# Interface changes in a minibinder against an archaeal thioredoxin family protein

Target, a thioredoxin family protein from a Thermoplasmata archaeon: MDPVDLEFVGDSDWEESVLGAEGAVLVEFWSPTCAVCRVMEPRLQRVVEDLADRAAFFRVDVTEEEDLLWAYEVMSTPTFIAFRDTEPVGALYGEVDVTELENLLLDAIEGQR

Starting design, an 85-residue minibinder: SKSERRLAFRVIMILIKLVRKHPEVPAEEIREEFKKLAYEEVKKHLGGGSSEEEIEETYEKAMERIKKRKQILLFRHEKRYKALQ

The two are predicted to dock like this:
Amino acid sequence: MDPVDLEFVGDSDWEESVLGAEGAVLVEFWSPTCAVCRVMEPRLQRVVEDLADRAAFFRVDVTEEEDLLWAYEVMSTPTFIAFRDTEPVGALYGEVDVTELENLLLDAIEGQR
Amino acid sequence: SKSERRLAFRVIMILIKLVRKHPEVPAEEIREEFKKLAYEEVKKHLGGGSSEEEIEETYEKAMERIKKRKQILLFRHEKRYKALQ
């Protein structure tokens, strides 16, 4: 998987892809003009390499999915939200290190909360 | 349950679409339309053959799950609506 080649999801497939997933999901709310999102790409790639066999990964283009922004109160990009069993279980905002991002997703994988 | 949480998501999305698409409608009217559409969504969720009692009970559970989110969305909407006047 290329670091910029995460599957995009939107309102039309959100319920099936993110809420209907059998395990943990990490979603990046992202935009094509987001400089911090570009900084985060290699860190996100590392998380995907580490955890892709234990979670699903998706990206939302915030310029096209305003209903989802409202649903999850996303106010900036990047925003990372981890999901388990239809529920958001944690979020991180802006530039974060690999360990923070992995811990967010590990919490969702392990169901601790 | 997962089924109840997915219904709650569909229901809150109805309200989100209403407030986003109708900023010039007072919150009072948004609330009325939301109730109607949410009730129909609950009926669709349960499928044919459900009693009115089952539908009403499921509706009330969904409303309770989204209560805080609904209050916030309608409050913000009324502020936007008044700012447009």

The target site combined a hydrophobic surface (Trp14, Leu19, Trp70, Ala71, Tyr72) with acidic groups at Asp11 and Glu15, Glu66 and Asp67, and Asp85 and Glu87. Binder helix 1 lay across it, presenting nonpolar Phe9, Met13, Ile16 and Val19 among basic Lys2, Arg5, Arg6, Arg10, Lys17 and Arg20. From helix 3, Arg69, Leu73 and Arg80 met the target around Trp70 and Ala71.

All structures and effects were computed by a prediction model, and none was confirmed experimentally. Each mutant of the binder was made from, and compared with, the best design so far, called the incumbent.

## The helix 1 face and its neighbours

Mutant 1 combined Arg5Glu, Phe9Met and Ile16Asn and was far less likely to bind, by the model. It could not be placed reliably on the target. Glutamate may have repelled target Glu87, the arginine's salt-bridge partner, while the other changes removed an aromatic ring and put a polar amide where isoleucine had met target Trp70 and Ala71.

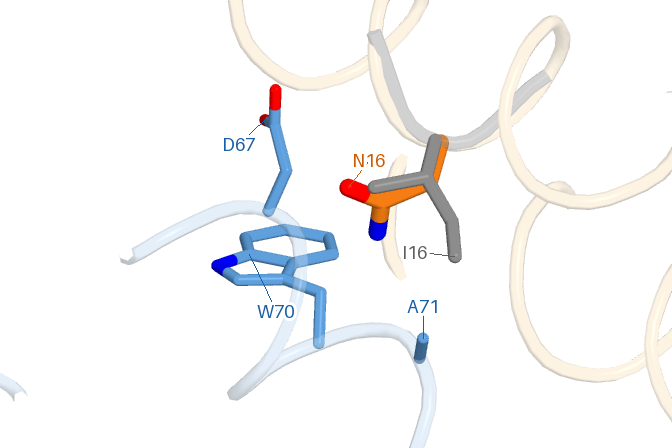
Ile16Asn, overlaid on the earlier pose near target Asp67, Trp70 and Ala71, with the old side chain gray, the new one orange and target residues blue. Throughout, dashed lines are the polar contacts of just the one model drawn; a bond that most other predictions lack is treated as absent in the text.

Mutant 2, with Phe9Tyr, Arg20His and Arg69Gly, was expected to be a much weaker binder. Its position was also uncertain. Tyrosine added a hydroxyl to a ring that had nestled against target Trp14, Leu19 and Tyr72. Histidine was unlikely to keep the salt bridges to target Glu66 and Asp67, and glycine had no side chain to reach the target's Ala71 backbone.

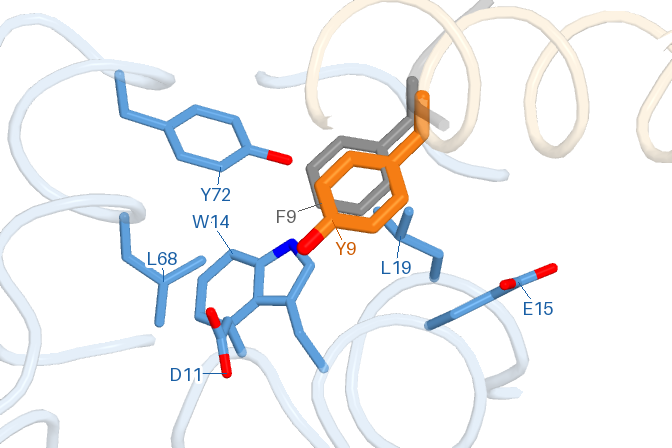
Phe9Tyr among target Trp14, Leu19, Leu68 and Tyr72.

In mutant 3, Arg10Lys with Met13Asn was predicted to be strongly deleterious, and no dependable binding mode emerged. The arginine had paired with target Glu15 and the methionine had rested against target Asp67. The shorter replacements may have failed to reach either partner.

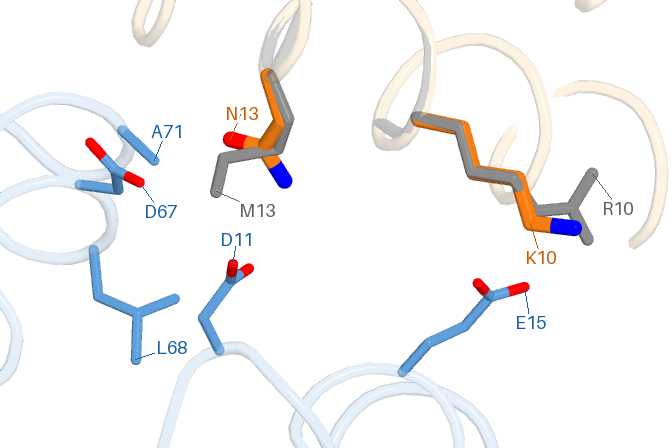
Met13Asn and Arg10Lys, overlaid on the earlier pose near target Asp11, Glu15 and Asp67.

Lys68Arg, alone in mutant 4, was predicted to be neutral. Neither side chain at this helix 3 position engaged the target consistently, and the starting design remained the incumbent.

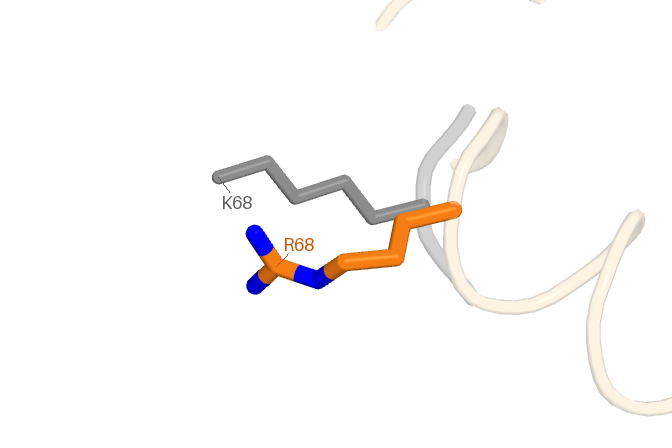
Lys68Arg, with no target residue near enough to draw.

Mutant 5 carried Arg5Lys and Ile72Thr and was expected to be a stronger binder. Lysine gave up hydrogen bonds to target Thr86 and the Asp85 backbone but kept the salt bridge to Glu87, suggesting that the charge pair mattered more. Binder Thr72 grazed target Glu73, and binder Arg76 came to rest on target Trp70. Neither change could be credited alone, and both were carried forward.

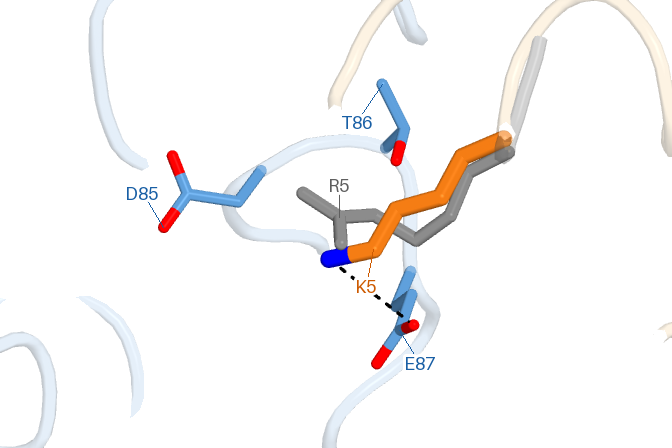
Arg5Lys beside target Asp85, Thr86 and Glu87.

Met13Ala, Lys17Met and Arg69Lys made mutant 6 far less likely to bind, by the model, which found no reliable arrangement for the pair. Methionine could not replace the salt bridges from binder Lys17 to target Asp11 and Asp67, and alanine offered less surface to Asp67. Lysine may also have disturbed the incumbent's links from Arg69 to target Glu73 and the Trp70 backbone.

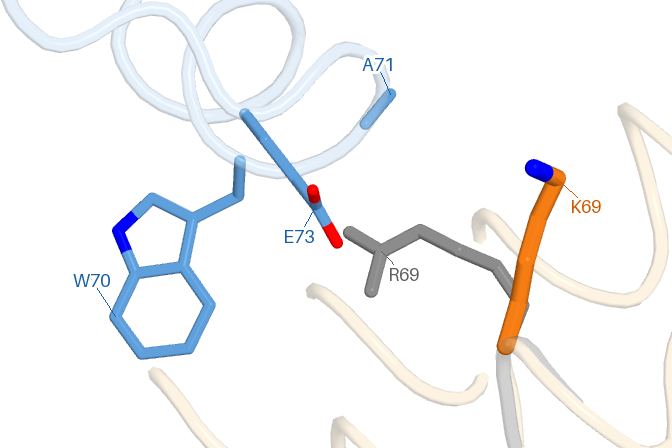
Arg69Lys, overlaid on the earlier pose near target Trp70, Ala71 and Glu73.

## The binder's N-terminus and the target's Asp85 loop

Mutant 7 introduced Lys2Arg, Ile16Val and Val19Leu, a set predicted to be beneficial. Arginine kept the salt bridge to target Asp85 and added hydrogen bonds to the backbone of target Leu19 and Ala21, as its branched, donor-rich head group allows. Valine retained the isoleucine's partners, leucine stayed against target Trp70, and binder Thr72 settled against target Glu73. The new hydrogen bonds were a plausible source of the gain, although no mutant isolated them. All three changes entered the incumbent.

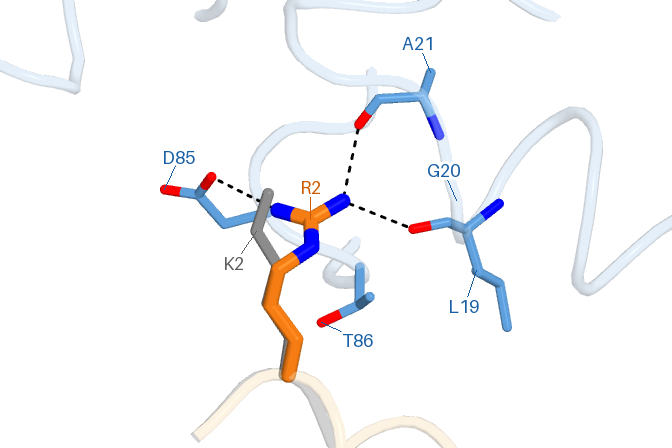
Lys2Arg near target Leu19, Ala21, Asp85 and Thr86.

With Lys5Arg, Lys17Arg and Arg80Leu, mutant 8 was expected to be a much weaker binder. The restored Arg5 recovered its hydrogen bonds but made no salt bridge to target Glu87, and binder Arg6 lost hold of target Glu15. Binder Arg17 kept both acidic partners, whereas Leu80 lay against target Glu73 instead of Trp70. The lost charge pairs and reduced cover of the tryptophan may have outweighed the added contacts.

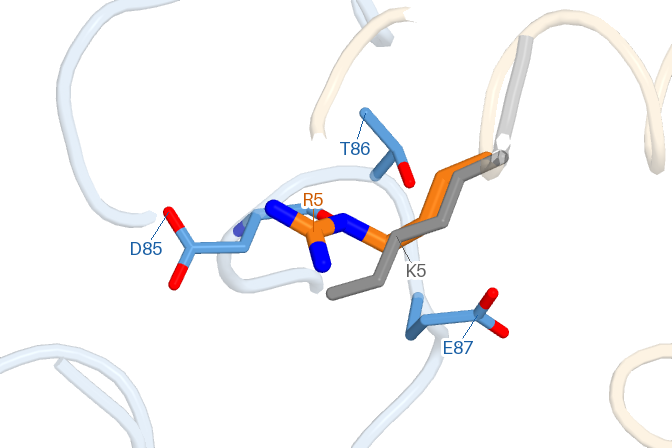
Lys5Arg beside target Asp85, Thr86 and Glu87.

## Binder position 12 and helix 3

Mutant 9 paired Ile12Leu with His77Asn and was far less likely to bind, by the model. Leucine touched target Ala71 as isoleucine had, and asparagine made a backbone hydrogen bond to target Glu73 where histidine had had no lasting contact. Target Glu87 switched its salt bridge from binder Lys5 to Arg65, and binder Arg69 lost its bond to the target's Ala71 backbone. New contacts thus came at the expense of existing ones.

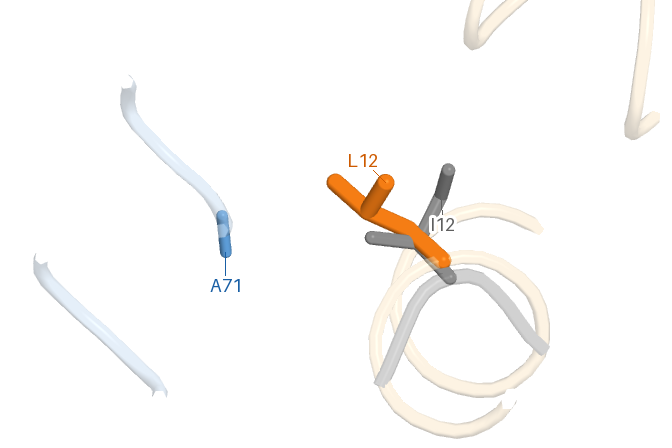
Ile12Leu next to target Ala71.

Glu52Pro and His77Asn, in mutant 10, were predicted to be strongly deleterious. Position 52 stayed clear of the target, though proline can distort a helix, and the asparagine only brushed target Glu73. Binder Lys5 again lost its salt bridge to target Glu87, and binder Leu73 moved from target Trp70 to Tyr72. Suspicion fell on His77Asn, the change shared with mutant 9.

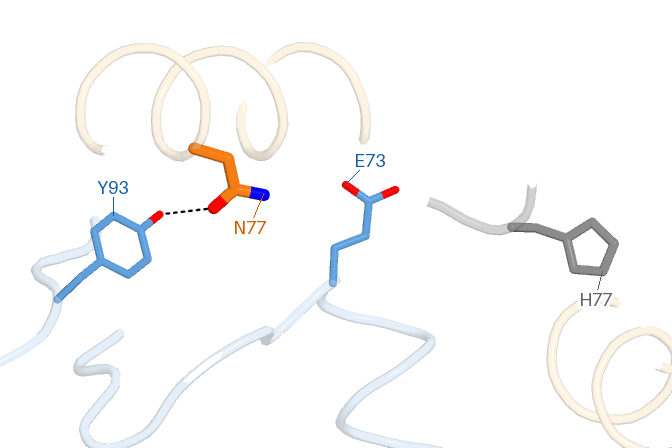
His77Asn near target Glu73 and Tyr93, with the old binder overlaid on the new pose.

Mutant 11 carried only Ile12Leu and was about as likely to bind as the incumbent, by the model. Both isomers contacted target Ala71, and binder Lys5 gained a salt bridge to target Asp85 without evident benefit. The change was not kept, but its neutrality further implicated His77Asn in mutant 9.

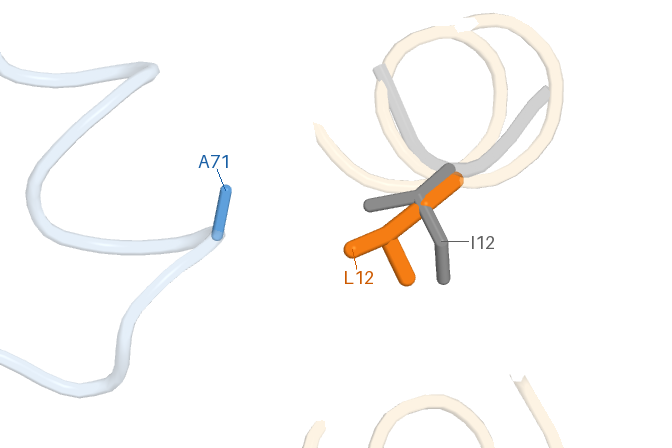
Ile12Leu beside target Ala71.

Mutant 12, combining Lys68Arg and His77Asn, was expected to be a far weaker binder. The arginine still found no regular partner, while the asparagine lay against target Tyr93 and the binder shifted. The salt bridge from binder Arg6 to target Glu15 was lost, as was the bond from binder Arg69 to the target's Ala71 backbone. Since Lys68Arg had been neutral earlier, His77Asn was the likelier cause.

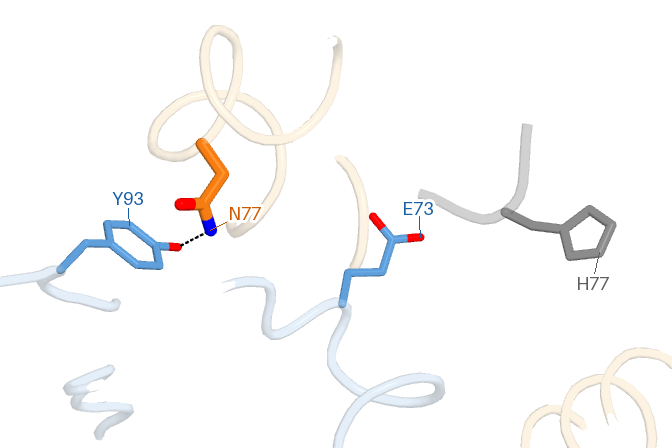
His77Asn with target Glu73 and Tyr93, the old binder superimposed on the new pose.

Arg69Ile alone made mutant 13 more likely to bind, by the model. It exchanged a hydrogen bond to the target's Ala71 backbone for packing against Glu73, which binder Thr72 no longer touched. A compact hydrophobic side chain may have fitted this edge better than a long, flexible one, although the contacts did not fully explain the gain. This mutant became the incumbent.

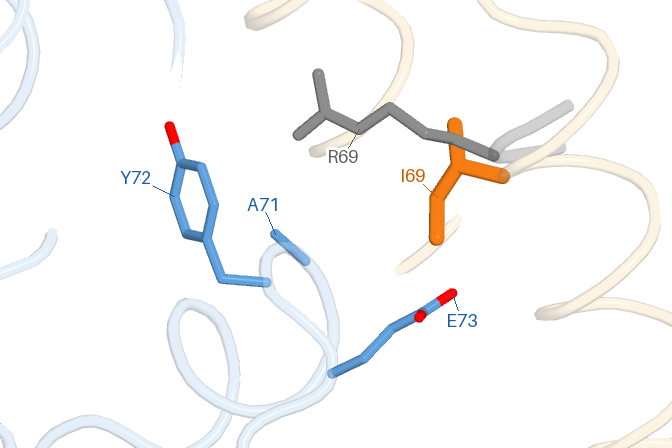
Arg69Ile alongside target Ala71, Tyr72 and Glu73.

In mutant 14, Ile12Leu with Lys68Arg was predicted to be strongly deleterious. Leucine still met target Ala71 and arginine skimmed target Glu87, but the binder moved, and its Lys5 and Arg6 lost their salt bridges to target Glu87 and Glu15. Each change had been neutral alone in an earlier incumbent, so either their combination or the altered background, now including Ile69, appeared responsible.

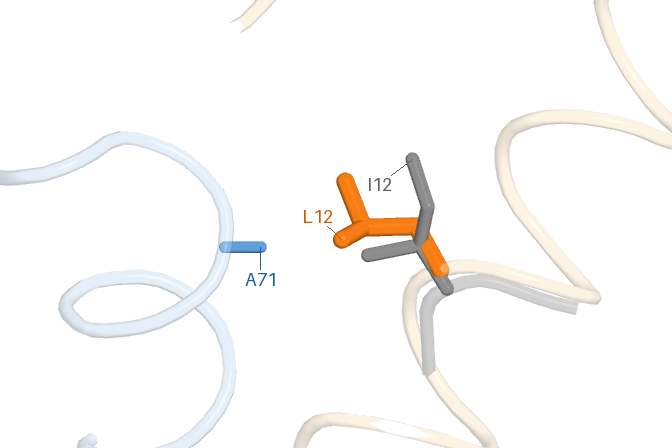
Ile12Leu facing target Ala71.

## The target's Asp11 and Asp67 patch and Trp70 edge

Mutant 15 contained Ile12Leu, Lys17Arg and Leu74Gly and was expected to be a weaker binder. Positions 12 and 17 kept their partners, and glycine made only glancing contact with target Glu73. Binder Lys5 and Arg6 lost their salt bridges to target Glu87 and Glu15, and binder Ile69 left target Glu73. Glycine may have loosened helix 3, but its effect was not isolated.

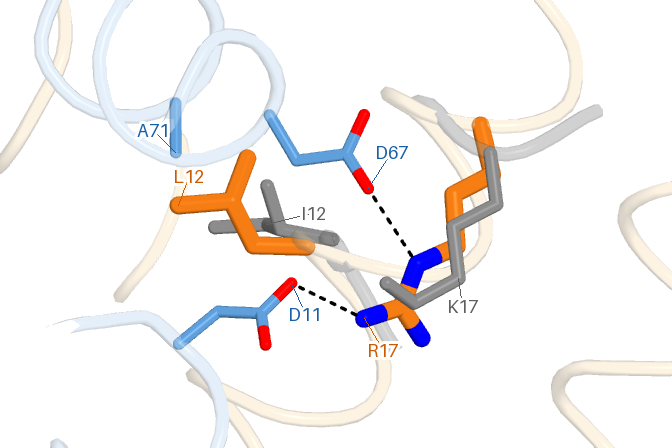
Lys17Arg and Ile12Leu near target Asp11, Asp67 and Ala71.

His77Asn, the sole change in mutant 16, was predicted to be strongly deleterious. The asparagine hardly reached target Tyr93, yet the binder shifted, and its Arg6, Ile69 and Arg80 stopped packing against target Glu15, Glu73 and Trp70, respectively. The change was therefore sufficient for a large predicted loss, consistent with every mutant that carried it. Histidine may have helped orient helix 3 indirectly, since it had no persistent target contact.

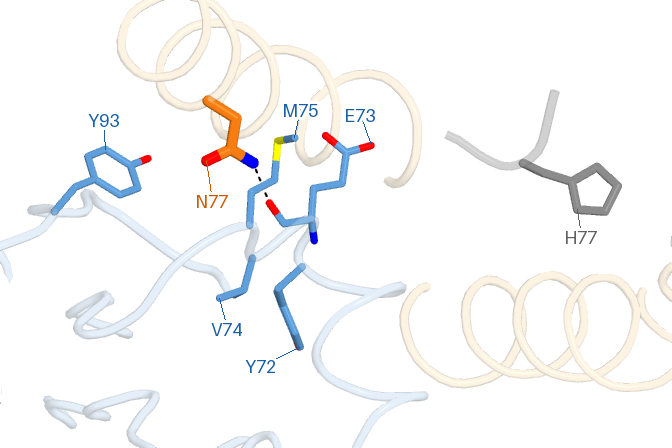
His77Asn near target Glu73, Met75 and Tyr93, with the old binder overlaid on the new pose.

Ile12Leu, Lys17Arg and Arg80Leu left mutant 17 less likely to bind, by the model. The first two again preserved their local contacts, but the leucine at 80 only skirted target Trp70, on which the longer arginine had rested. Binder Lys5 lost its salt bridge to target Glu87, and binder Arg20 and Ile69 lost packing against target Asp67 and Glu73. No single change could be blamed.

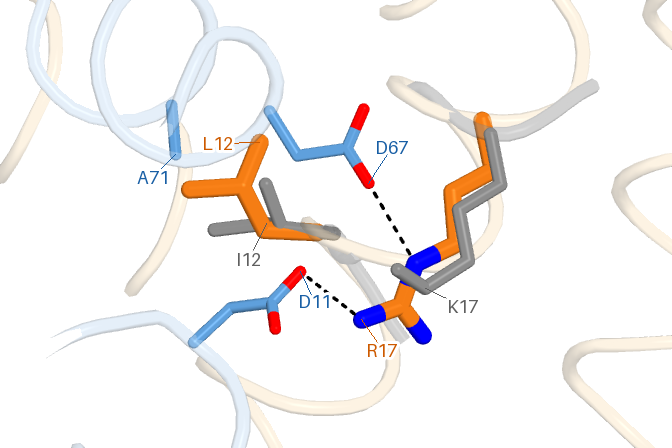
Lys17Arg and Ile12Leu with target Asp11, Asp67 and Ala71.

Mutant 18, with Lys17Tyr alone, was expected to be a much weaker binder. Lysine had bridged target Asp11 and Asp67, whereas the uncharged tyrosine held no stable contact. This suggested that the acidic pair needed a positive partner, in agreement with mutant 6.

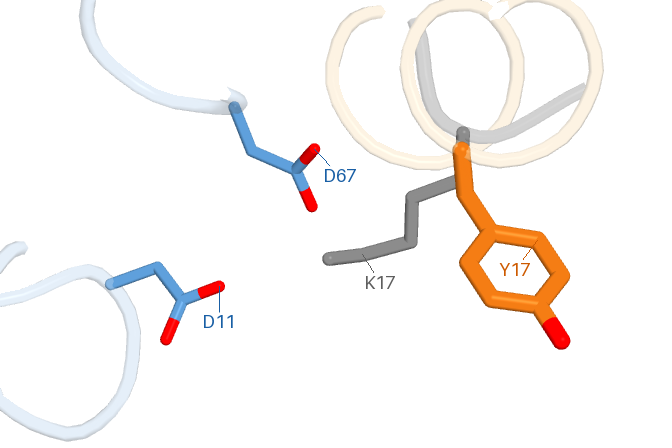
Lys17Tyr beside target Asp11 and Asp67.

## The whole interface

The best design was mutant 13, which carried Lys2Arg, Arg5Lys, Ile16Val, Val19Leu, Arg69Ile and Ile72Thr. Its interface was modelled with confidence, and it was expected to be a far stronger binder than the starting design.

Final design: SRSEKRLAFRVIMILVKLLRKHPEVPAEEIREEFKKLAYEEVKKHLGGGSSEEEIEETYEKAMERIKKIKQTLLFRHEKRYKALQ

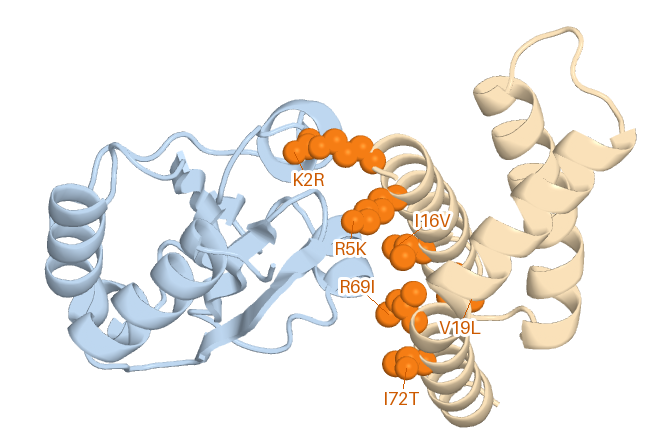
The final complex, with the target pale blue, the binder pale orange and side chains that differ from the start as orange spheres.

The predictions favored a helix with a hydrophobic centre and positively charged flanks. In the centre, binder Phe9 met target Trp14, Leu19, Leu68 and Tyr72, while nonpolar side chains at binder positions 12, 13, 16 and 19 covered target Asp67, Trp70 and Ala71. On the flanks, binder Arg2 and Lys5 served target Asp85 and Glu87, binder Arg6 and Arg10 served target Glu15, and binder Lys17 and Arg20 served target Asp11, Glu66 and Asp67. On helix 3, the favored arrangement had Ile69 against target Glu73, and binder Leu73, Arg76 and Arg80 around target Trp70.

Single changes gave the clearest support for binder Lys17, Ile69 and His77, and argued against tyrosine at 17 and asparagine at 77. Combined changes argued less specifically against polar residues in the centre, an acid at 5 and leucine at 80. Arginine at 17 kept its salt bridges but appeared only in mutants predicted to be weaker. Overall, the predictions favored keeping the charge pairs to target Glu15 and Glu87 and the cover over Trp70, and avoiding changes that displaced the binder, even those that looked harmless locally.